A binder for this site on the DUF2262 domain-containing protein from Fusobacterium faces two kinds of chemistry side by side. Aromatic and aliphatic side chains offer a greasy surface to cover, while nearby aspartates and glutamates are costly to take out of water without a polar partner. The starting design is a 79-residue minibinder that meets this largely helical site with two helices. All structures and binding outcomes here are computed, not measured.

Target sequence: MKWYRTKEKNPVKQEAIAFFMREDDYDEYENGIFTVKKVAEDYYIILHNKDENIDILNLEDEKQEINRKIELEYQNNKFIVESLIAQMGGEFFVRYGLGVKEIEMLGSFKQMGGARLKLNNNKIVRIALNYSDLYDIQFFDGEKIEREYKDVYFDEIIDILLD

Starting binder sequence: QRRLLRRRFYKAFMELLRRLEEYLRKRFNSGDDDDEPEEIFREFFEYFRKFRRAMKEGDEDEAEEVLQEFQEKLEELMQ

Structure prediction before any mutation:
């Protein structure tokens, strides 16, 4: 995962984790100092080239930690989007009253959450909760930002959309 | 304070919209309905326009009147 950072402190294991979490087509990795060999699904042996020490790397725990963080991110982003939609009057009002045909969740655990709205005219509006618990709103024309508003209160979002 | 009162009126209006949506979801999930949810919801959109204007003008009496009218219309629909 691009945004995941291992809690592993051993630098040899860190390097192996970074490689095998990205590249699952390989059974072996070598850098002149150590060799890592796959011995089973999610299990690797680390051989230190000079001193014959053997370490074991189990990616199962790393994959479980990534899945836990993905779920935590999903729940946090879900809460933010649900709160935003409620503050905007609920899904029916957003769709029928404000002319929105698609609502997409924004963000990762380390990024601002919110929603990307596709309007009935196919223009995109991005509404993101900032670190002050206010909203930043961007209106897009294609990939270019056409308008933007910062630090918007929840009870002002609709007025901005209907402007 | 004006901002606190504005937020209270806003939240009250959003609660009425939530009740309308809950009713419409139940009504159309039963499958015995001739009208589209969108058409019924549009009948209530005029209350939003009135409420928004009242809030922009700071007309607290009008904002409260709109909330009362919306609630009454919603109760008629639900009966």
């Amino acid at each position: 995962m691009k945004w995941y950072r291992t809690k592993e402190k051993n630098p040899v294991k860190q390097e192996a984790i970074a490689f095998f979490m990205r590249e699952d087509d390989y059974d072996e990795y070598e850098n002149g100092i150590f060799t890592v060999k796959k011995v089973a699904e999610d299990y690797y042996i680390i051989l230190h080239n000079k001193d014959e020490n053997i370490d074991i790397l189990n990616l199962e725990d790393e994959k479980q930690e990534i899945n836990r963080k993905i779920e935590l991110e999903y729940q946090n982003n879900k809460f933010i989007v649900e709160s935003l939609i409620a503050q905007m009057g609920g899904e029916f009002f957003v769709r029928y009253g404000l002319g929105v045909k698609e609502i997409e969740m924004l963000g990762s655990f380390k990024q601002m959450g919110g929603a990307r709205l596709k309007l009935n005219n196919n223009k995109i509006v991005r509404i993101a909760l900032n670190y002050s618990d206010l909203y930043d709103i961007q209106f897009f024309d294609g990939e270019k930002i056409e308008r933007e508003y910062k630090d918007v209160y929840f009870d002002e979002i609709i007025d901005i959309l209907l402007d | 304070q004006r901002r606190l009162l504005r937020r209270r009126f806003y939240k009250a209006f959003m609660e009425l919209l939530r009740r309308l949506e809950e009713y419409l979801r139940k009504r159309f999930n039963s499958g015995d309905d001739d009208d589209e949810p969108e058409e019924i919801f549009r009948e209530f959109f005029e209350y939003f326009r009135k409420f928004r204007r009242a809030m922009k003008e700071g007309d607290e009496d009008e904002a409260e009147e709109v909330l009362q009218e919306f609630q009454e219309k919603l109760e008629e629909l639900m009966q």

Each step changes the incumbent, the best binder so far, and is compared with it.

## Step 1: Arg25Lys

Arg25Lys appears inconsequential for predicted binding. In the binder's first helix, Arg25 forms a salt bridge with target Glu91 and rests against Phe92. Lysine keeps the packing but loses the bridge, which suggests that this ion pair contributes little. The change is not kept.

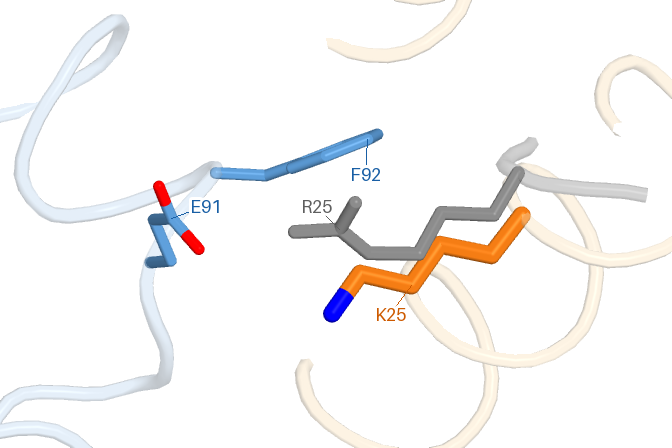
Arg25Lys, with the old side chain in gray, the new one in orange, and target Glu91 and Phe92 in blue. Dashes in these pictures mark polar contacts in a single prediction; some don't hold up in repeat predictions, and the text doesn't count them.

## Step 2: Arg52Ser

Computationally, the binder carrying Arg52Ser binds far less favorably than the incumbent. Arg52, in the second helix, pairs with target Asp159 and lies against Leu162. Serine has neither the charge nor the reach, and may leave the aspartate short of partners, though the variant cannot be placed reliably enough to check. The starting design stays.

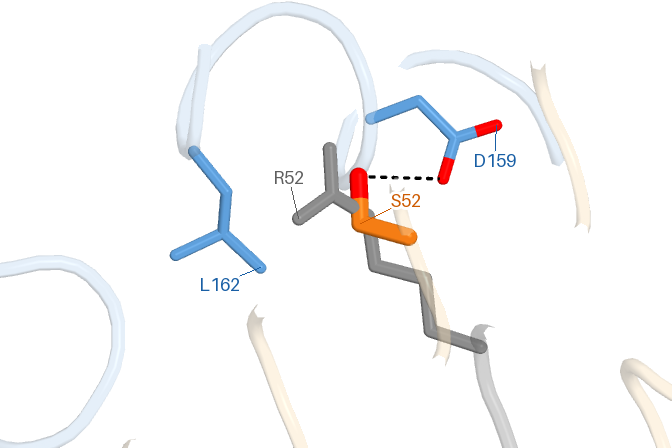
Arg52Ser beside target Asp159 and Leu162.

## Step 3: Met14Glu, Phe41Ile, Phe48Tyr

The predicted outcome of Met14Glu, Phe41Ile and Phe48Tyr for target engagement is a large loss. In the incumbent, Met14 touches target Met88 and Gly89, Phe41 sits among target Phe92, Phe93 and Tyr96, and Phe48 covers target Phe93, Ile158 and Leu162. No dependable complex emerges for the variant. A charge in greasy surroundings or the loss of a ring could be responsible, but the effects cannot be separated. All three changes are dropped.

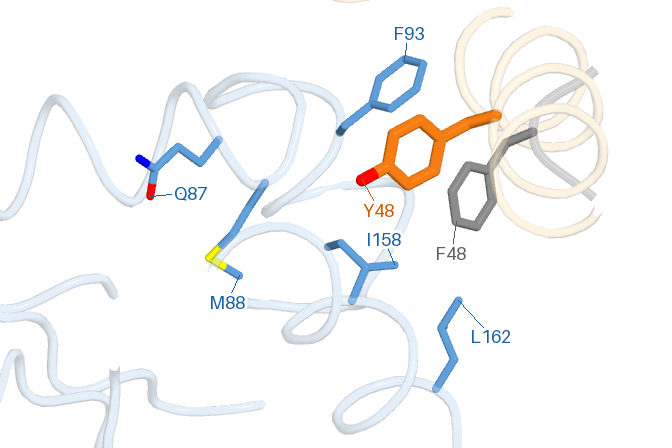
Phe48Tyr with target Gln87, Met88, Phe93, Ile158 and Leu162.

## Step 4: Arg3Tyr

Arg3Tyr appears detrimental to predicted binding. Near the start of the first helix, Arg3 lies against target Tyr153 and forms a salt bridge with Glu156, whereas tyrosine only grazes Tyr153. Farther away, binder Glu21 loses its hydrogen bond to the target's Phe92 backbone, and binder Phe41 leaves target Tyr96. Losing a positive charge with nothing to replace it plausibly hurts beside this acidic patch. Arg3 stays.

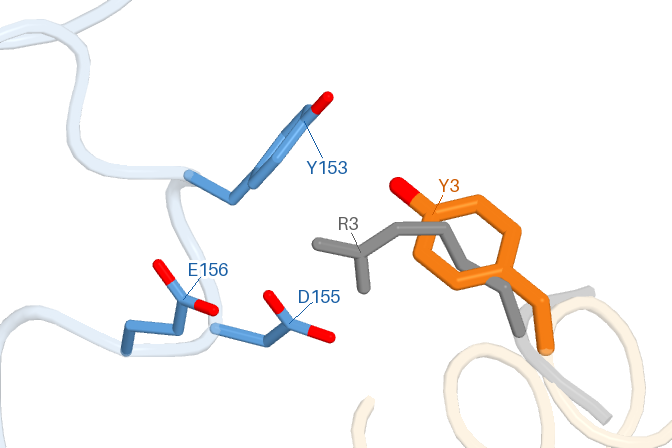
Arg3Tyr near target Tyr153, Asp155 and Glu156.

## Step 5: Phe48Tyr, Arg49Leu, Arg52Ser

Computationally, the binder carrying Phe48Tyr, Arg49Leu and Arg52Ser binds more favorably than the incumbent. All three lie in the second helix. Tyr48 keeps the ring contacts with target Phe93, Ile158 and Leu162 and adds a hydrogen bond to Asp159. Ser52 also hydrogen-bonds to that aspartate, replacing the salt bridge. Leu49 brushes target Leu162, where Arg49 had no lasting contact. Elsewhere, binder Phe45 reaches target Leu162 and binder Lys56 reaches target Asp159, while binder Met14 leaves target Met88.

Arg52Ser alone was very costly, so its effect depends on its neighbors, perhaps because tyrosine gives the aspartate another partner. The three changes carry forward together.

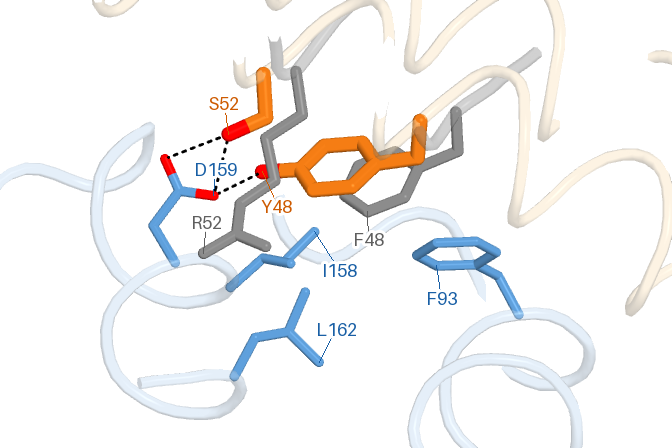
Phe48Tyr and Arg52Ser with target Phe93, Ile158, Asp159 and Leu162.

## Step 6: Leu17Pro

The modelled result of Leu17Pro is a large loss of engagement. Leu17 sits against target Gly89 and Phe93, and with proline there the binder finds no convincing position. Proline lacks the backbone NH needed for helical hydrogen bonding, so it probably distorts the first helix within the interface. The change is discarded.

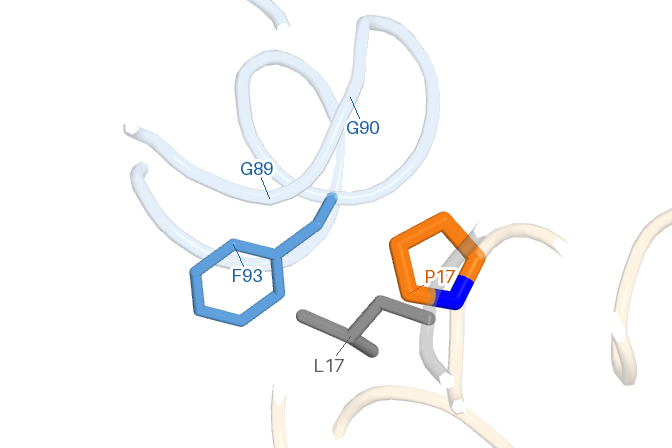
Leu17Pro beside target Gly89, Gly90 and Phe93.

## Step 7: Arg6Met, Tyr10Phe, Phe45Tyr

Together, Arg6Met, Tyr10Phe and Phe45Tyr appear strongly detrimental to predicted binding. Binder Arg6 forms salt bridges with target Asp155 and Asp159 and a hydrogen bond to the Asp155 backbone. Binder Tyr10 hydrogen-bonds to the target's Gln87 backbone, and binder Phe45 contacts target Phe93, Gly97 and Leu162. The changes remove polar anchors and add a hydroxyl at a nonpolar contact. Any of these could matter, and the variant's placement is too uncertain to tell. None is kept.

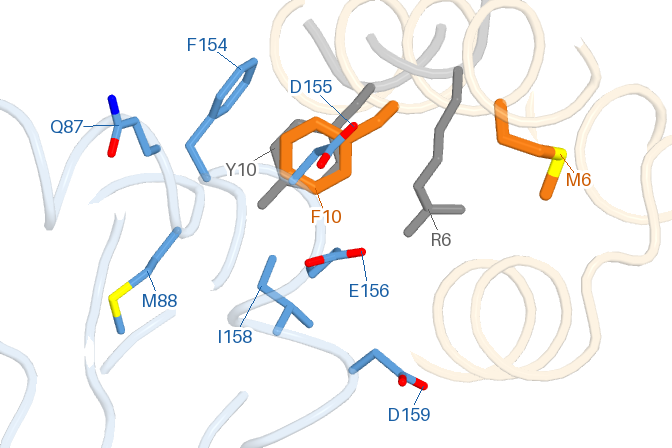
Tyr10Phe and Arg6Met among target residues including Gln87, Phe154, Asp155 and Asp159.

## Step 8: Glu38Ile, Tyr48Leu, Lys56Arg

In the calculations, the binder carrying Glu38Ile, Tyr48Leu and Lys56Arg binds far less favorably than the incumbent. Along the second helix, Glu38 meets target Tyr96, while Tyr48 and Lys56 both meet target Asp159. The variant has no trustworthy bound structure. Tyr48Leu is a natural suspect because it removes both ring and hydroxyl, but this step does not isolate it. The incumbent stands.

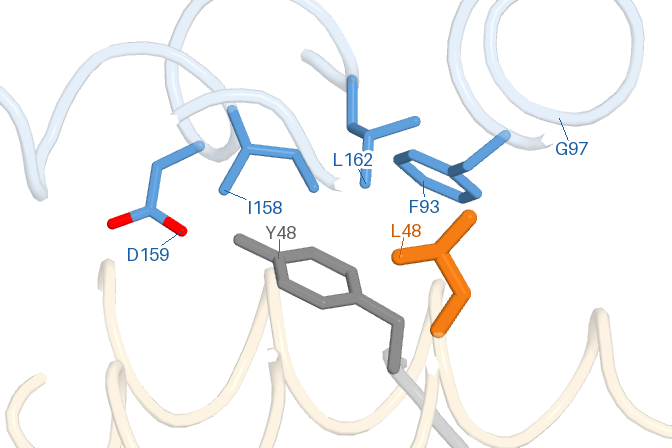
Tyr48Leu with target Phe93, Gly97, Ile158, Asp159 and Leu162.

## Step 9: Lys56Arg

The predicted outcome of Lys56Arg alone is essentially no change in engagement. Arginine gives up the lysine's contact with target Asp159, and binder Pro37 picks up one with target Tyr96. The lysine contact seems dispensable, which points to the other two changes as the likelier cause of the previous loss. Lys56 is retained.

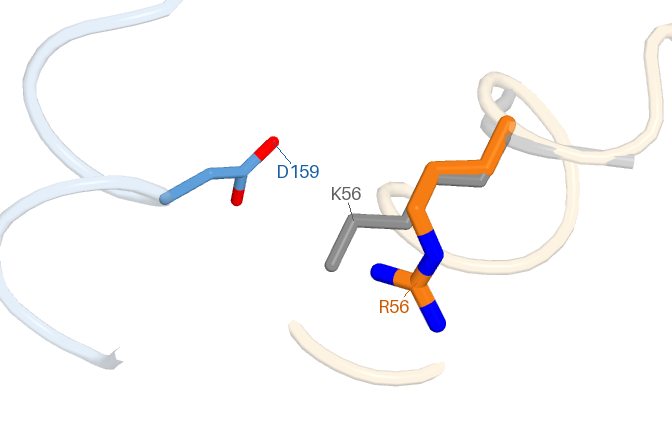
Lys56Arg near target Asp159.

## Step 10: Tyr48Phe

Tyr48Phe appears highly detrimental to modelled binding. Phenylalanine still covers target Phe93, Ile158 and Leu162, but the hydrogen bond to Asp159 is gone. Only a hydroxyl differs, so that bond is very likely important here. The starting design tolerated Phe48, presumably because its Arg52 served the aspartate. Tyr48 stays.

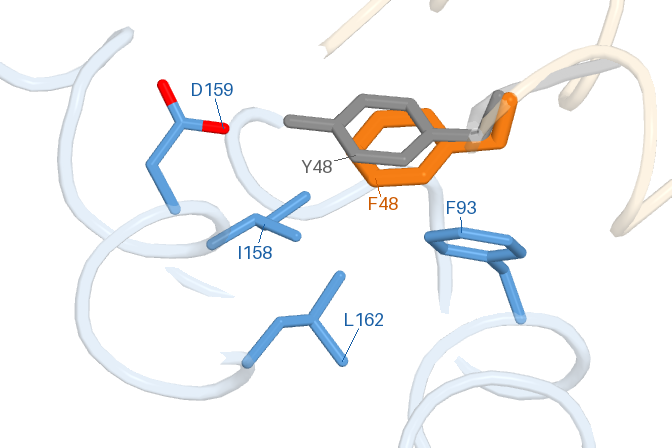
Tyr48Phe against target Phe93, Ile158, Asp159 and Leu162.

## Step 11: Leu17Phe

Computationally, the binder carrying Leu17Phe binds more favorably than the incumbent. Leucine touched target Gly89 and Phe93, while the new ring touches only Phe93. Nearby, binder Tyr10 and Met14 both gain contact with target Ile158, and Met14 also with target Phe93, although binder Lys56 leaves target Asp159. The gain may come from pairing aromatic rings and seating the first helix more snugly. This design becomes the incumbent.

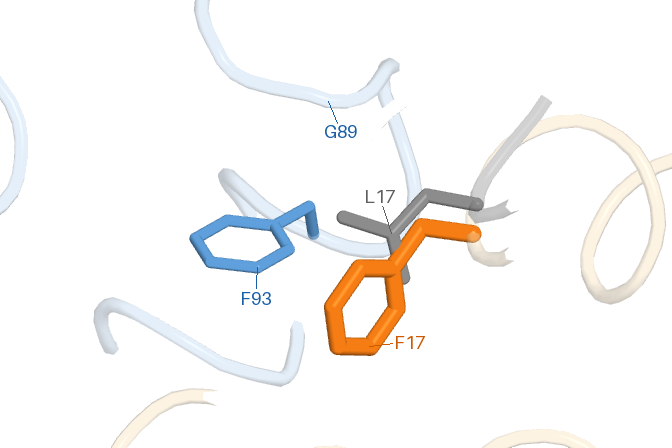
Leu17Phe beside target Gly89 and Phe93.

## Step 12: Glu38Lys

Glu38Lys leaves predicted engagement about the same. Either side chain leans on target Tyr96, and binder Arg42 now packs there too. Since reversing the charge matters so little, this contact probably uses the side chain's hydrocarbon portion. Glu38 remains.

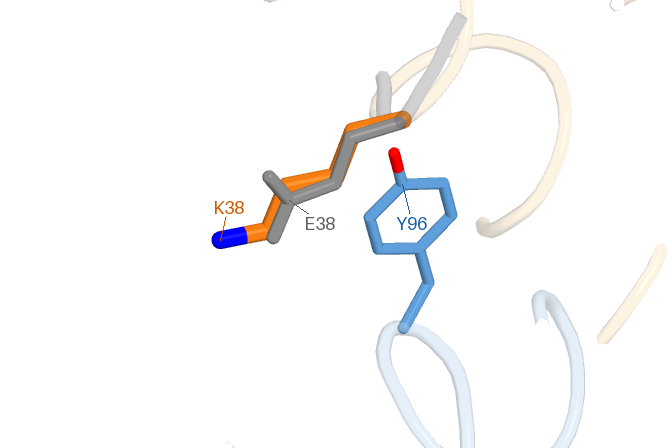
Glu38Lys next to target Tyr96.

## Step 13: Ser52Gln

Ser52Gln appears to make little difference to computed binding. Glutamine preserves the hydrogen bond to target Asp159 and adds some packing against it. With Tyr48 in the binder, either a short or a longer neutral donor seems adequate. The incumbent keeps Ser52.

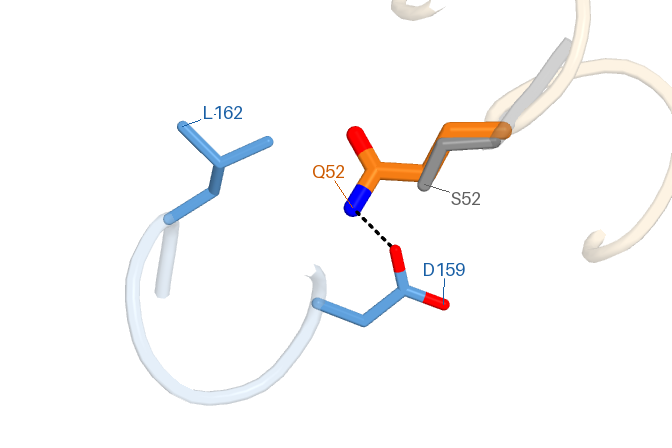
Ser52Gln with target Asp159 and Leu162.

## Step 14: Phe17Trp

The binder carrying Phe17Trp is computed to bind far less favorably than the incumbent. Tryptophan touches target Gly89 as well as Phe93, but binder Met14 loses its own contact with that ring. Binder Glu21 gains contact with target Gly90 and is no longer close to Glu91, whose salt bridge with binder Arg25 breaks. That bridge seemed expendable in step 1, so the likelier explanation is that the bulky indole shifts the helix. Phe17 stays.

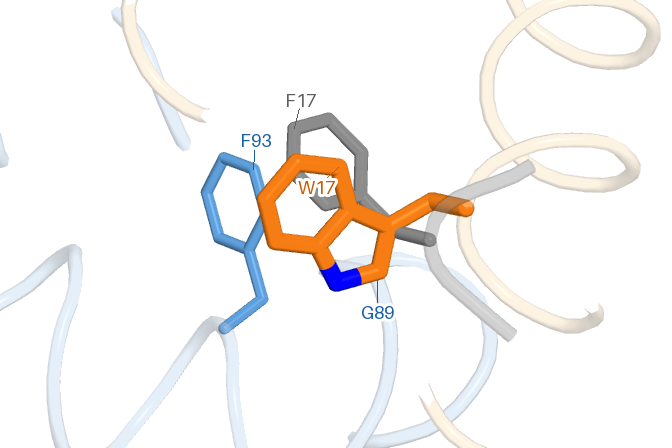
Phe17Trp beside target Gly89 and Phe93.

## Step 15: Arg3Ser, Arg7Val, Arg42Phe

The predicted outcome of Arg3Ser, Arg7Val and Arg42Phe is no appreciable change in engagement. Ser3 loses the arginine's contacts with target Tyr153, Asp155 and Glu156. Val7 still touches target Phe154 but cannot pair with Asp155. Phe42 trades a hydrogen bond to the target's Tyr96 backbone for packing against that residue, and binder Met14 leaves target Phe93. Binder Arg2 takes over contacts with target Tyr153 and Asp155, which may explain why losing Arg3 is tolerated here, unlike in step 4. The changes are not adopted.

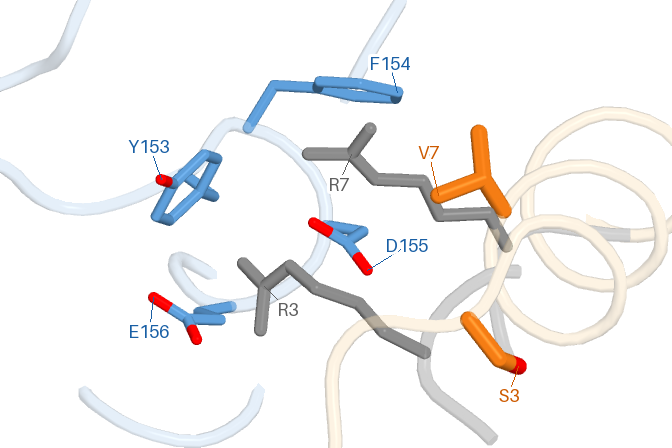
Arg7Val and Arg3Ser with target Tyr153, Phe154, Asp155 and Glu156.

## What the predictions favor

The best design is that of step 11. It carries Leu17Phe, Phe48Tyr, Arg49Leu and Arg52Ser, and is predicted to bind far better than the start.

Final binder sequence: QRRLLRRRFYKAFMELFRRLEEYLRKRFNSGDDDDEPEEIFREFFEYYLKFSRAMKEGDEDEAEEVLQEFQEKLEELMQ

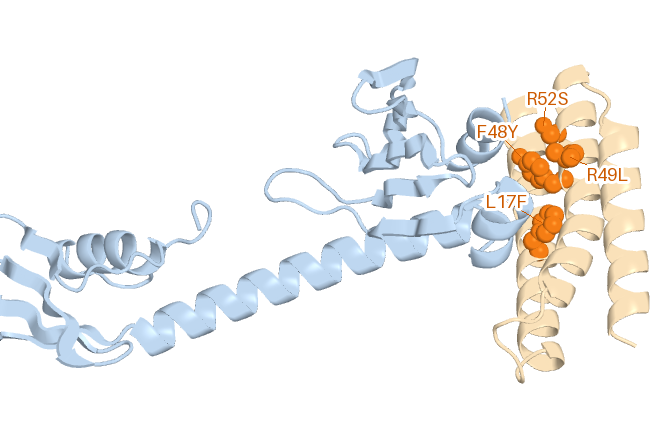
The final complex, with the target in pale blue, the binder in pale orange and the changed side chains as orange spheres.

The predictions favor surrounding target Phe93 with hydrophobic side chains, here the binder's Met14, Phe17, Phe41, Phe45 and Tyr48. At position 17, phenylalanine does best among those tried. They also favor good partners for target Asp159, namely binder Tyr48 with serine or glutamine at 52.

On the first helix, arginines face target Asp155 and Glu156, and Tyr10 bonds to the target backbone, though Arg6 and Tyr10 are never tested singly. Binder positions 25, 38 and 56 accept the charged alternatives tried.

The predictions argue against proline or tryptophan at 17, against removing the charge at 3 without a substitute, and against pairing Ser52 with a residue at 48 that cannot hydrogen-bond to target Asp159.